# A nanobody against a molybdenum cofactor guanylyltransferase

The target, an alphaproteobacterial molybdenum cofactor guanylyltransferase, possibly one domain of it: MNAAFGQLGNDKVLGCVLAGGQSRRMGGGDKGLLDLGGKTMLETVLGRLTPQLPNVILNANGNPDRFSHLEFPVVPDPVGDYAGPLAGILAGLTYANDHLPHVSHVLSVAADTPFFPTALVSRFCQAVPADRPVIALASSSDKLHPVFGLWPVELRSDLFQWLETGQTGKVLAFVDRHDSVEVSFDVDTKTGLDPFFNVNRPDDLDILRKALSPHTT

The starting binder, a nanobody (VHH): QVQLVESGGGSVQPGESLRLSCQASGRITSAIRMAWYRQAPGKQRELVARIFKDGTTNYGDSAWGRFTISRDNTRNTVYLQMTSLNVEDTAVYYCNGKYLGPTPRNPSADYWGRGTQVTVSS

Computed backbone of the complex, before any changes:
């Protein structure tokens, strides 16, 4: 009888917004601080995440004062060099381990994906058992979005060792070492946008701005 | 349940090339990664090459510089191109795939092919 699956409370989850990506194609600086219709992209992400999740931090390197107006903890990568999304995920796991003893999982979220599902947290919490480490990864349209993942804090030491020994920073190589499940989300047929649409170029911003204009009310 | 079927094995002389194929019954785009392993008589199975869903590849020490893993998602096929073969490459070569699980009770699992023999002899 499968009676207890998907019973992780959102109070046991720390949201970790990966805000420190370099944006050379976007003129340098932080992608999350780019304007998106009167708010920054990061403000839009946070406005969408915080109704779903009581605990949220930002992962970013460099001077945290550039995010001080947002009033969230800013946590740098715990390993020395930039190593991609896994370093930011490790920052979240380490923060939870050191400061939040009731938190058992970190949910990673990209700062460049402002229209991610409003059911993101609830769907992830339903997808994993409470009593053993299982990684969950988001998908849509048969594409994985590994930056959107739910990571057991129990995996912190293994991830630290993985990165410290010079292994690849690619998310799926680390996931290969563990049990994992897929959480699939539908494309919004009314807008035609995949909920995991992300900003990599200036033209992508225009697509998002158009999506905000017709239906922002 | 995914089934993996290898082909392309055979006997060759040192210095020659072979290309192995692995046909999957399930979509390989649903796998976390696909891989080739090999096992010589009396030895433990060892990794030859992996290709992850995002295209990242890893190679075992014995394959570095000589073998290339690739895939064709539309044909549900993974390839291992082997060049500069030597006697130490004689083994049964196995296709392997790891797929994300649909539920917490059935998390990710490895699937294995039955293997194809590669023999390198002068």
């Amino acid at each position: 009888m499968n009676a207890a699956f998907g019973q992780l409370g959102n109070d046991k989850v720390l949201g970790c917004v990966l805000a420190g990506g370099q944006s050379r194609r976007m003129g340098g600086g932080d992608k999350g601080l780019l304007d998106l219709g009167g708010k920054t992209m990061l403000e839009t992400v946070l406005g969408r995440l915080t109704p779903q999740l009581p605990n949220v931090i930002l992962n970013a390197n460099g001077n945290p004062d550039r995010f001080s107006h947002l009033e969230f903890p800013v946590v740098p990568d715990p390993v020395g060099d930039y190593a991609g999304p896994l370093a930011g995920i490790l920052a979240g796991l380490t923060y939870a381990n050191d400061h939040l003893p009731h938190v058992s999982h970190v949910l990673s979220v990209a700062a460049d994906t402002p229209f991610f599902p409003t059911a993101l947290v609830s769907r992830f919490c339903q997808a994993v058992p409470a009593d053993r480490p299982v990684i969950a990864l988001a998908s849509s349209s048969d594409k994985l979005h590994p930056v959107f993942g739910l990571w057991p804090v129990e995996l912190r030491s293994d991830l630290f060792q993985w990165l410290e020994t010079g292994q690849t920073g690619k998310v799926l190589a680390f996931v290969d070492r563990h049990d994992s499940v897929e959480v699939s989300f539908d494309v919004d047929t009314k807008t035609g946008l995949d909920p995991f649409f992300n900003v990599n170029r200036p033209d992508d911003l225009d697509i998002l701005r158009k999506a905000l204009s017709p239906h922002t009310t | 349940q995914v089934q993996l079927v290898e082909s392309g094995g055979g006997s060759v002389q040192p210095g020659e090339s072979l290309r192995l194929s692995c046909q999957a019954s399930g979509r390989i785009t649903s796998a976390i990664r696909m891989a080739w392993y090999r096992q010589a008589p009396g030895k433990q199975r060892e990794l030859v090459a992996r290709i992850f869903k995002d295209g990242t590849t890893n190679y075992g020490d014995s394959a570095w510089g000589r073998f290339t893993i690739s895939r064709d998602n539309t044909r549900n096929t993974v390839y291992l191109q082997m060049t500069s073969l030597n006697v130490e490459d004689t083994a049964v070569y196995y296709c392997n795939g790891k797929y994300l699980g649909p539920t917490p009770r059935n998390p990710s699992a490895d699937y294995w092919g039955r293997g194809t023999q590669v023999t390198v002899s002068s």

The site comprised the target's Ser180–Glu182 strand, a helix bearing Leu172 and Asp176, and loops carrying Phe5, Arg132, Asp142–Leu144 and Asp179. The nanobody's CDR3 ran along the strand, while its Arg33, Arg50 and Lys98 formed salt bridges with the target's Asp176. Residues are numbered sequentially along each chain, without an antibody numbering scheme.

Every structure and binding outcome here was computed, not measured.

## Variant 1

The CDR3 mutations p.Pro107Arg + p.Ser108Pro scored below the starting design. The binder's Pro107 had rested against the target's Asp179, and its Ser108 had hydrogen-bonded to the target backbone at His178 and Ser180. The variant could not be placed reliably. Proline lacks both a hydroxyl and a backbone NH, so it may have broken those bonds, though either mutation could have been responsible.

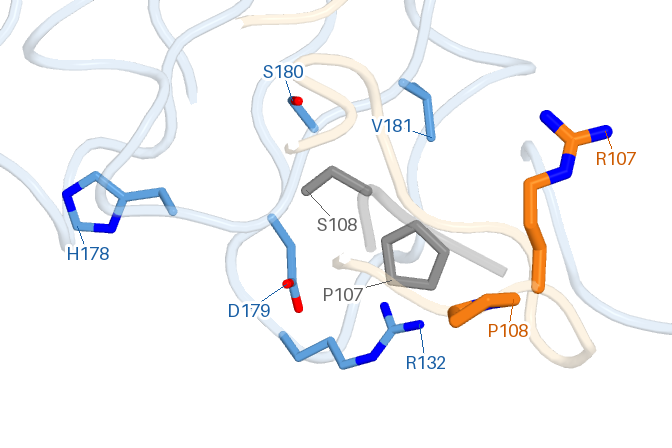
Mutations p.Pro107Arg + p.Ser108Pro, overlaid on the earlier pose near Arg132 and His178–Val181, with old side chains gray, new ones orange and target residues blue. The close-ups each come from a single predicted structure, whose polar contacts are dashed; the discussion ignores those that don't recur across predictions.

## Variant 2

Combining p.Ile28Pro + p.Ser108Pro also gave a design inferior to the start by the score. The binder's Ile28, in CDR1, had made no consistent contact, and again no dependable binding mode emerged. Suspicion fell on Pro108, the mutation shared with variant 1.

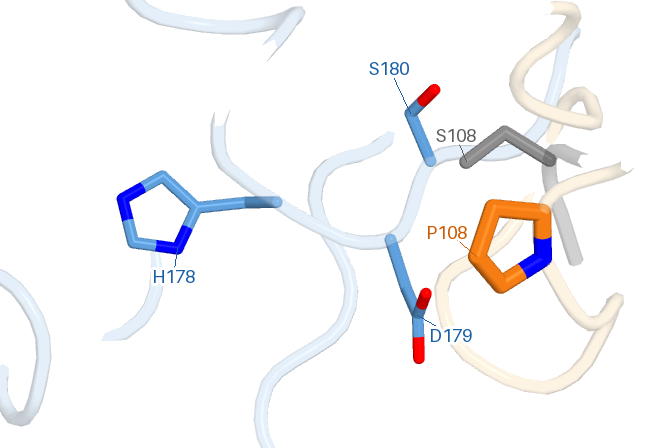
Mutation p.Ser108Pro, overlaid on the earlier pose beside the target's His178–Ser180.

## Variant 3

With p.Arg27Asn + p.Ser108His, the modelled interaction got weaker. Neutral asparagine could not reproduce the salt bridge from the binder's Arg27 to the target's Asp142, and histidine may have been too bulky for serine's place beside the strand. The pose was too uncertain to show either effect, and the starting design was retained.

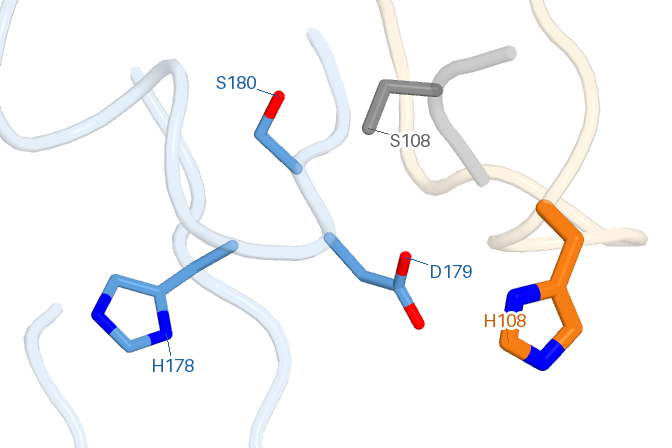
Mutation p.Ser108His, overlaid on the earlier pose beside the target's His178–Ser180.

## Variant 4

The CDR1 pair p.Ile28Pro + p.Thr29Ser scored above the start and became the best design so far. Neither original residue had engaged the target consistently. Now Pro28 grazed the target's Asp142, while Ser29 lay against it and hydrogen-bonded to the target's Glu182, as did the binder's Ser30. A stiffer loop with a smaller hydroxyl side chain may have fitted this acidic patch more closely. Pro28 was evidently tolerable, which further implicated Pro108 in variant 2.

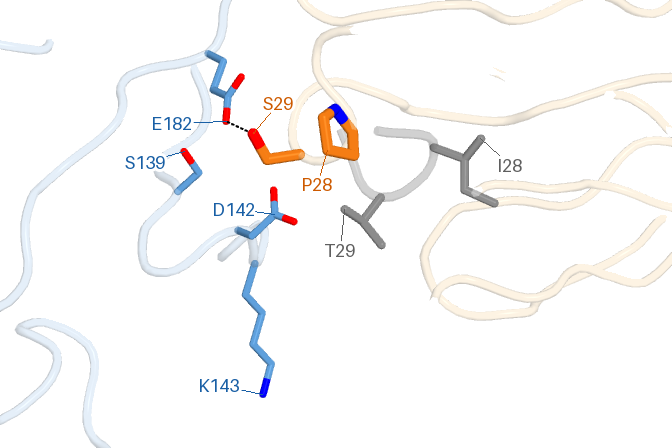
Mutations p.Ile28Pro + p.Thr29Ser near the target's Ser139, Asp142, Lys143 and Glu182, with the old binder overlaid on the new pose.

## Variant 5

Introducing p.Leu100Trp + p.Arg105Tyr into CDR3 weakened the modelled interaction, and neither was kept. Trp100 preserved leucine's contacts with the target's Leu144 and Ser180–Glu182 and added a hydrogen bond to Ser180. Tyr105 reached beyond the target's Phe5 to Asn2, Gln126 and Ala127. However, the binder's Ser29 and Ser30 lost their bonds to Glu182, suggesting that the larger rings gained contacts at CDR1's expense.

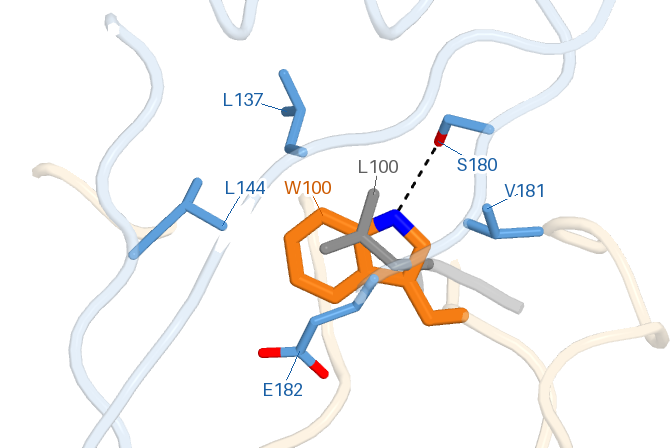
Mutation p.Leu100Trp beside the target's Leu137, Leu144 and Ser180–Glu182.

## Variant 6

The design carrying p.Lys53Phe + p.Arg105Gly was superior by the score, and both mutations were carried forward. In CDR2, Lys53 had touched the target's Leu144 and Leu172; Phe53 touched only Leu172, a suitably nonpolar partner. Gly105 gave up most of arginine's contact with the target's Phe5. The binder's Arg27 gained a salt bridge to Glu182, but its Arg50 lost one to Asp176 and its Pro104 lost a backbone bond to Arg132. These mixed changes did not clearly explain the gain.

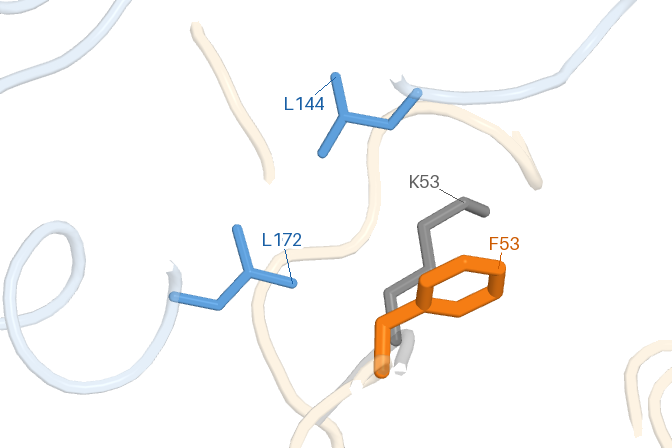
Mutation p.Lys53Phe beside the target's Leu144 and Leu172.

## Variant 7

The triple mutation p.Ser29Asp + p.Pro107Lys + p.Ser108Lys scored far below the best design so far. Asp29 kept serine's contact with the target's Lys143 but lost Asp142 and Glu182, plausibly through repulsion between carboxylates. Neither lysine found a lasting partner, so the contacts with the target's Asp179 and Ser180 vanished. The binder's hold on Asp176 also loosened, and new backbone bonds elsewhere did not compensate.

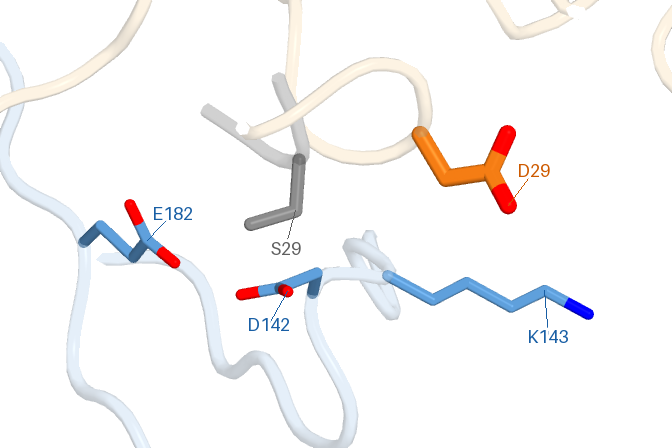
Mutation p.Ser29Asp beside the target's Asp142, Lys143 and Glu182.

## Variant 8

After p.Ser30Thr + p.Ser108Leu, the modelled interaction was much weaker. The two binder serines had hydrogen-bonded to the target's Glu182 and Ser180, respectively, and the variant had no trustworthy pose. Threonine retains a hydroxyl, whereas leucine is larger and nonpolar, making position 108 the likelier cause.

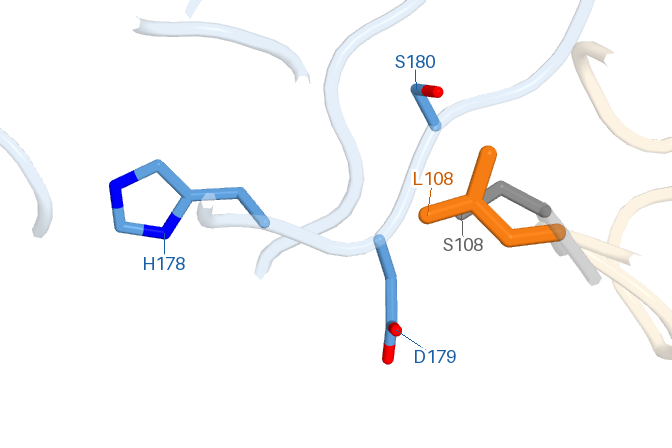
Mutation p.Ser108Leu beside the target's His178–Ser180.

## Variant 9

The pair p.Asp54Val + p.Ser108Gln proved markedly inferior by the score, and its placement was unresolved. Valine removed a CDR2 carboxylate that had lain against the target's positively charged Lys170. Glutamine kept position 108 polar but lengthened it, so polarity alone may not have sufficed there.

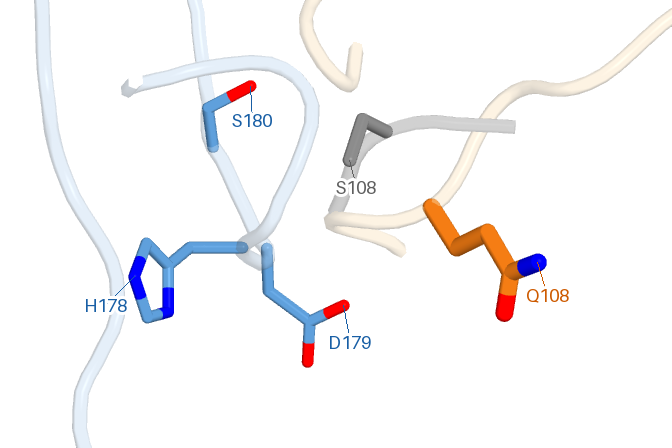
Mutation p.Ser108Gln beside the target's His178–Ser180.

## Variant 10

Making p.Ser29Phe + p.Gly105Ala put the score far below that of the best design so far. No convincing complex was predicted. Phenylalanine could not donate serine's hydrogen bond to the target's Glu182 and may have crowded Asp142 and Lys143. Alanine, replacing a glycine that only brushed the target's Phe5, may also have restricted CDR3.

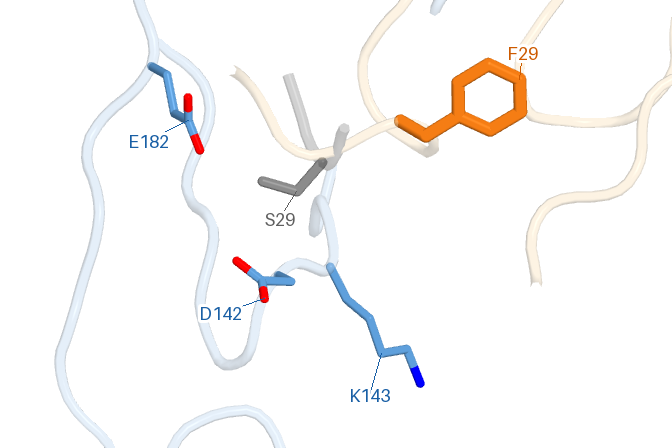
Mutation p.Ser29Phe, overlaid on the earlier pose beside the target's Asp142, Lys143 and Glu182.

## Variant 11

Two asparagines, p.Arg27Asn + p.Ser108Asn, made the modelled interaction weaker and were not retained. Asn108 preserved the backbone pairing with the target's Ser180, hydrogen-bonded to the His178 backbone and touched Asp179, so a compact polar residue could apparently fit. Asn27, however, lost arginine's salt bridge to Glu182, and the binder's Ser29 left Asp142. The missing charge may have explained the decline.

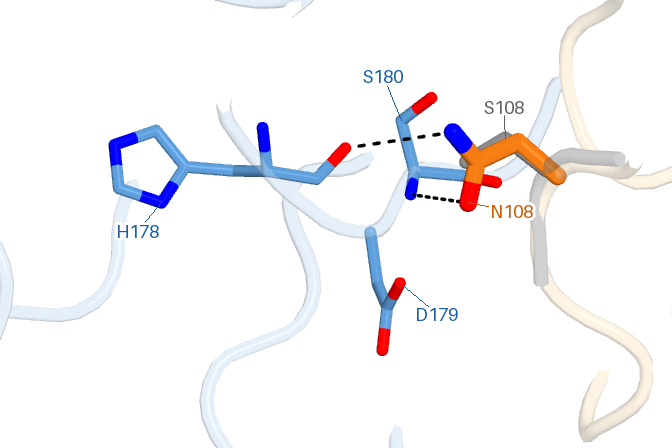
Mutation p.Ser108Asn beside the target's His178–Ser180.

## Variant 12

Together, p.Ala31Val + p.Thr56Val + p.Pro107Arg scored above the best design so far and replaced it. In CDR1, Val31 lightly touched the target's Leu172, where alanine had no regular partner. In CDR2, Val56 settled against the target's Thr168 and Lys170, whereas threonine had only skimmed Lys170. Arg107 added a salt bridge to proline's contact with Asp179, despite approaching the target's like-charged Arg132.

These gains plausibly outweighed the loss of the binder's Arg27–Glu182 bridge to the target, although no mutation was tested alone. The acceptance of Arg107 also pointed to Pro108 as the problem in variant 1.

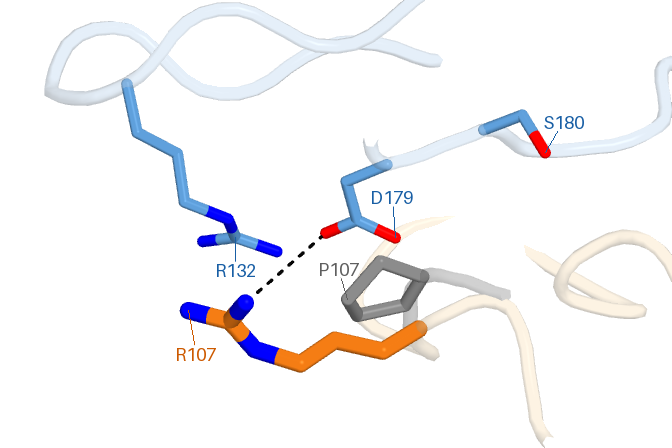
Mutation p.Pro107Arg beside the target's Arg132, Asp179 and Ser180.

## Variant 13

With p.Ser30Ala + p.Pro102Ser, the modelled interaction got stronger, and both were adopted. Ala30 surrendered serine's hydrogen bonds to the target's Glu182 and its contact with Leu144. In CDR3, Ser102 lost proline's faint contact with Glu182. The gains appeared nearby: the binder's Arg27 regained its bridge to Glu182, and Pro28 and Ser29 lay against the target's Asp142. The mutations therefore probably acted indirectly, by letting the loops resettle.

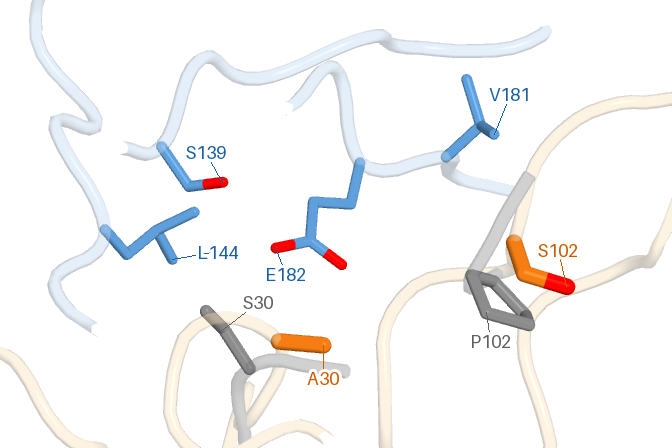
Mutations p.Ser30Ala + p.Pro102Ser near the target's Ser139, Leu144, Val181 and Glu182.

## Variant 14

The combination p.Val31Leu + p.Leu100Thr was inferior by the score. Leu31 lost valine's light contacts with the target's Leu144 and Leu172. Thr100 still lay along Ser180–Glu182 but no longer reached the target's Leu137 and Leu144, probably leaving that hydrophobic patch underfilled.

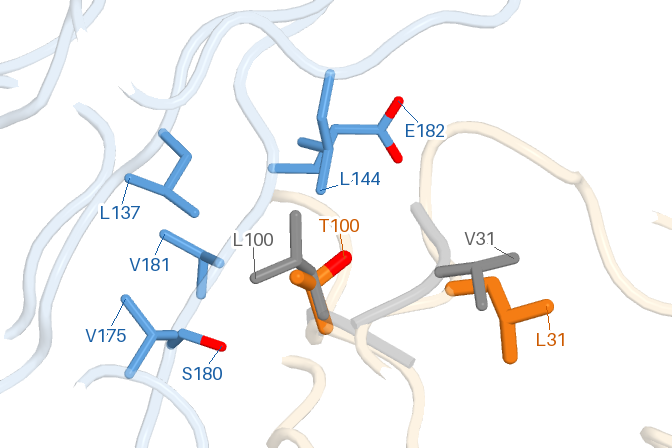
Mutations p.Val31Leu + p.Leu100Thr near the target's Leu137, Leu144, Val175 and Ser180–Glu182.

## Variant 15

The CDR3 mutations p.Leu100Gly + p.Gly105Ala greatly weakened the modelled interaction. Of leucine's contacts, Gly100 kept only a glancing one with the target's Glu182. Ala105 sat more firmly against the target's Phe5, but the binder's Ser29, Ile32 and Arg107 each lost contacts. Emptying the hydrophobic patch was the probable cause, although Ala105, also present in variant 10, may have contributed.

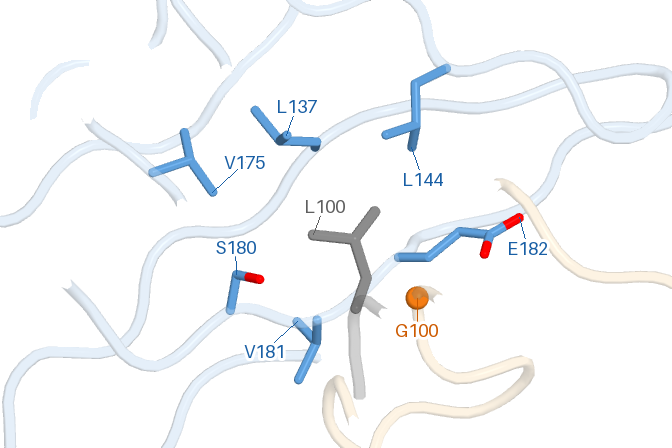
Mutation p.Leu100Gly beside the target's Leu137, Leu144, Val175 and Ser180–Glu182.

## The final design

Variant 13 was the best overall, combining the mutations of variants 4, 6, 12 and 13. It scored far above the start, and its interface was predicted with confidence.

Its sequence: QVQLVESGGGSVQPGESLRLSCQASGRPSAVIRMAWYRQAPGKQRELVARIFFDGVTNYGDSAWGRFTISRDNTRNTVYLQMTSLNVEDTAVYYCNGKYLGSTPGNRSADYWGRGTQVTVSS

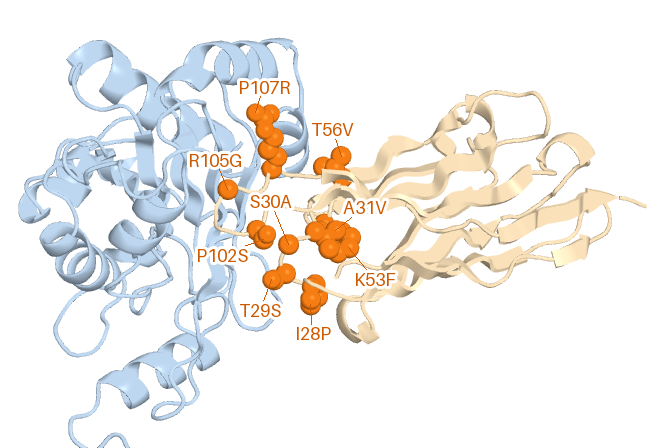
The final complex, with the target pale blue, the binder pale orange and side chains that differ from the start shown as orange spheres.

## What the target wants from a binder

The predictions favored a mid-sized hydrophobic residue at binder position 100, covering the target's Leu137 and Leu144, with Gly101 pairing backbone to backbone with the adjacent strand. Designs with tryptophan, threonine or glycine at 100 all scored below their leucine parents. Around the target's Leu172, the binder's Ile32 and Phe52 supplied nonpolar contact, while Asp54 bonded to the target backbone and Val56 covered Thr168 and Lys170.

The target's acidic residues were met by positive binder side chains: Arg27 at Glu182, Arg33 and Lys98 at Asp176, and Arg107 at Asp179. The predictions also favored a compact Pro28–Ser29–Ala30 segment in CDR1, with Ser29 donating a hydrogen bond to Glu182.

Changes to avoid, by the same predictions, were an acidic or bulky residue at 29, loss of the charge at 27, and proline or a large side chain at 108. Every design that replaced Ser108 scored lower, although it was not among the final design's steady contacts. Because mutations always came in groups, these single-position preferences remain inferences.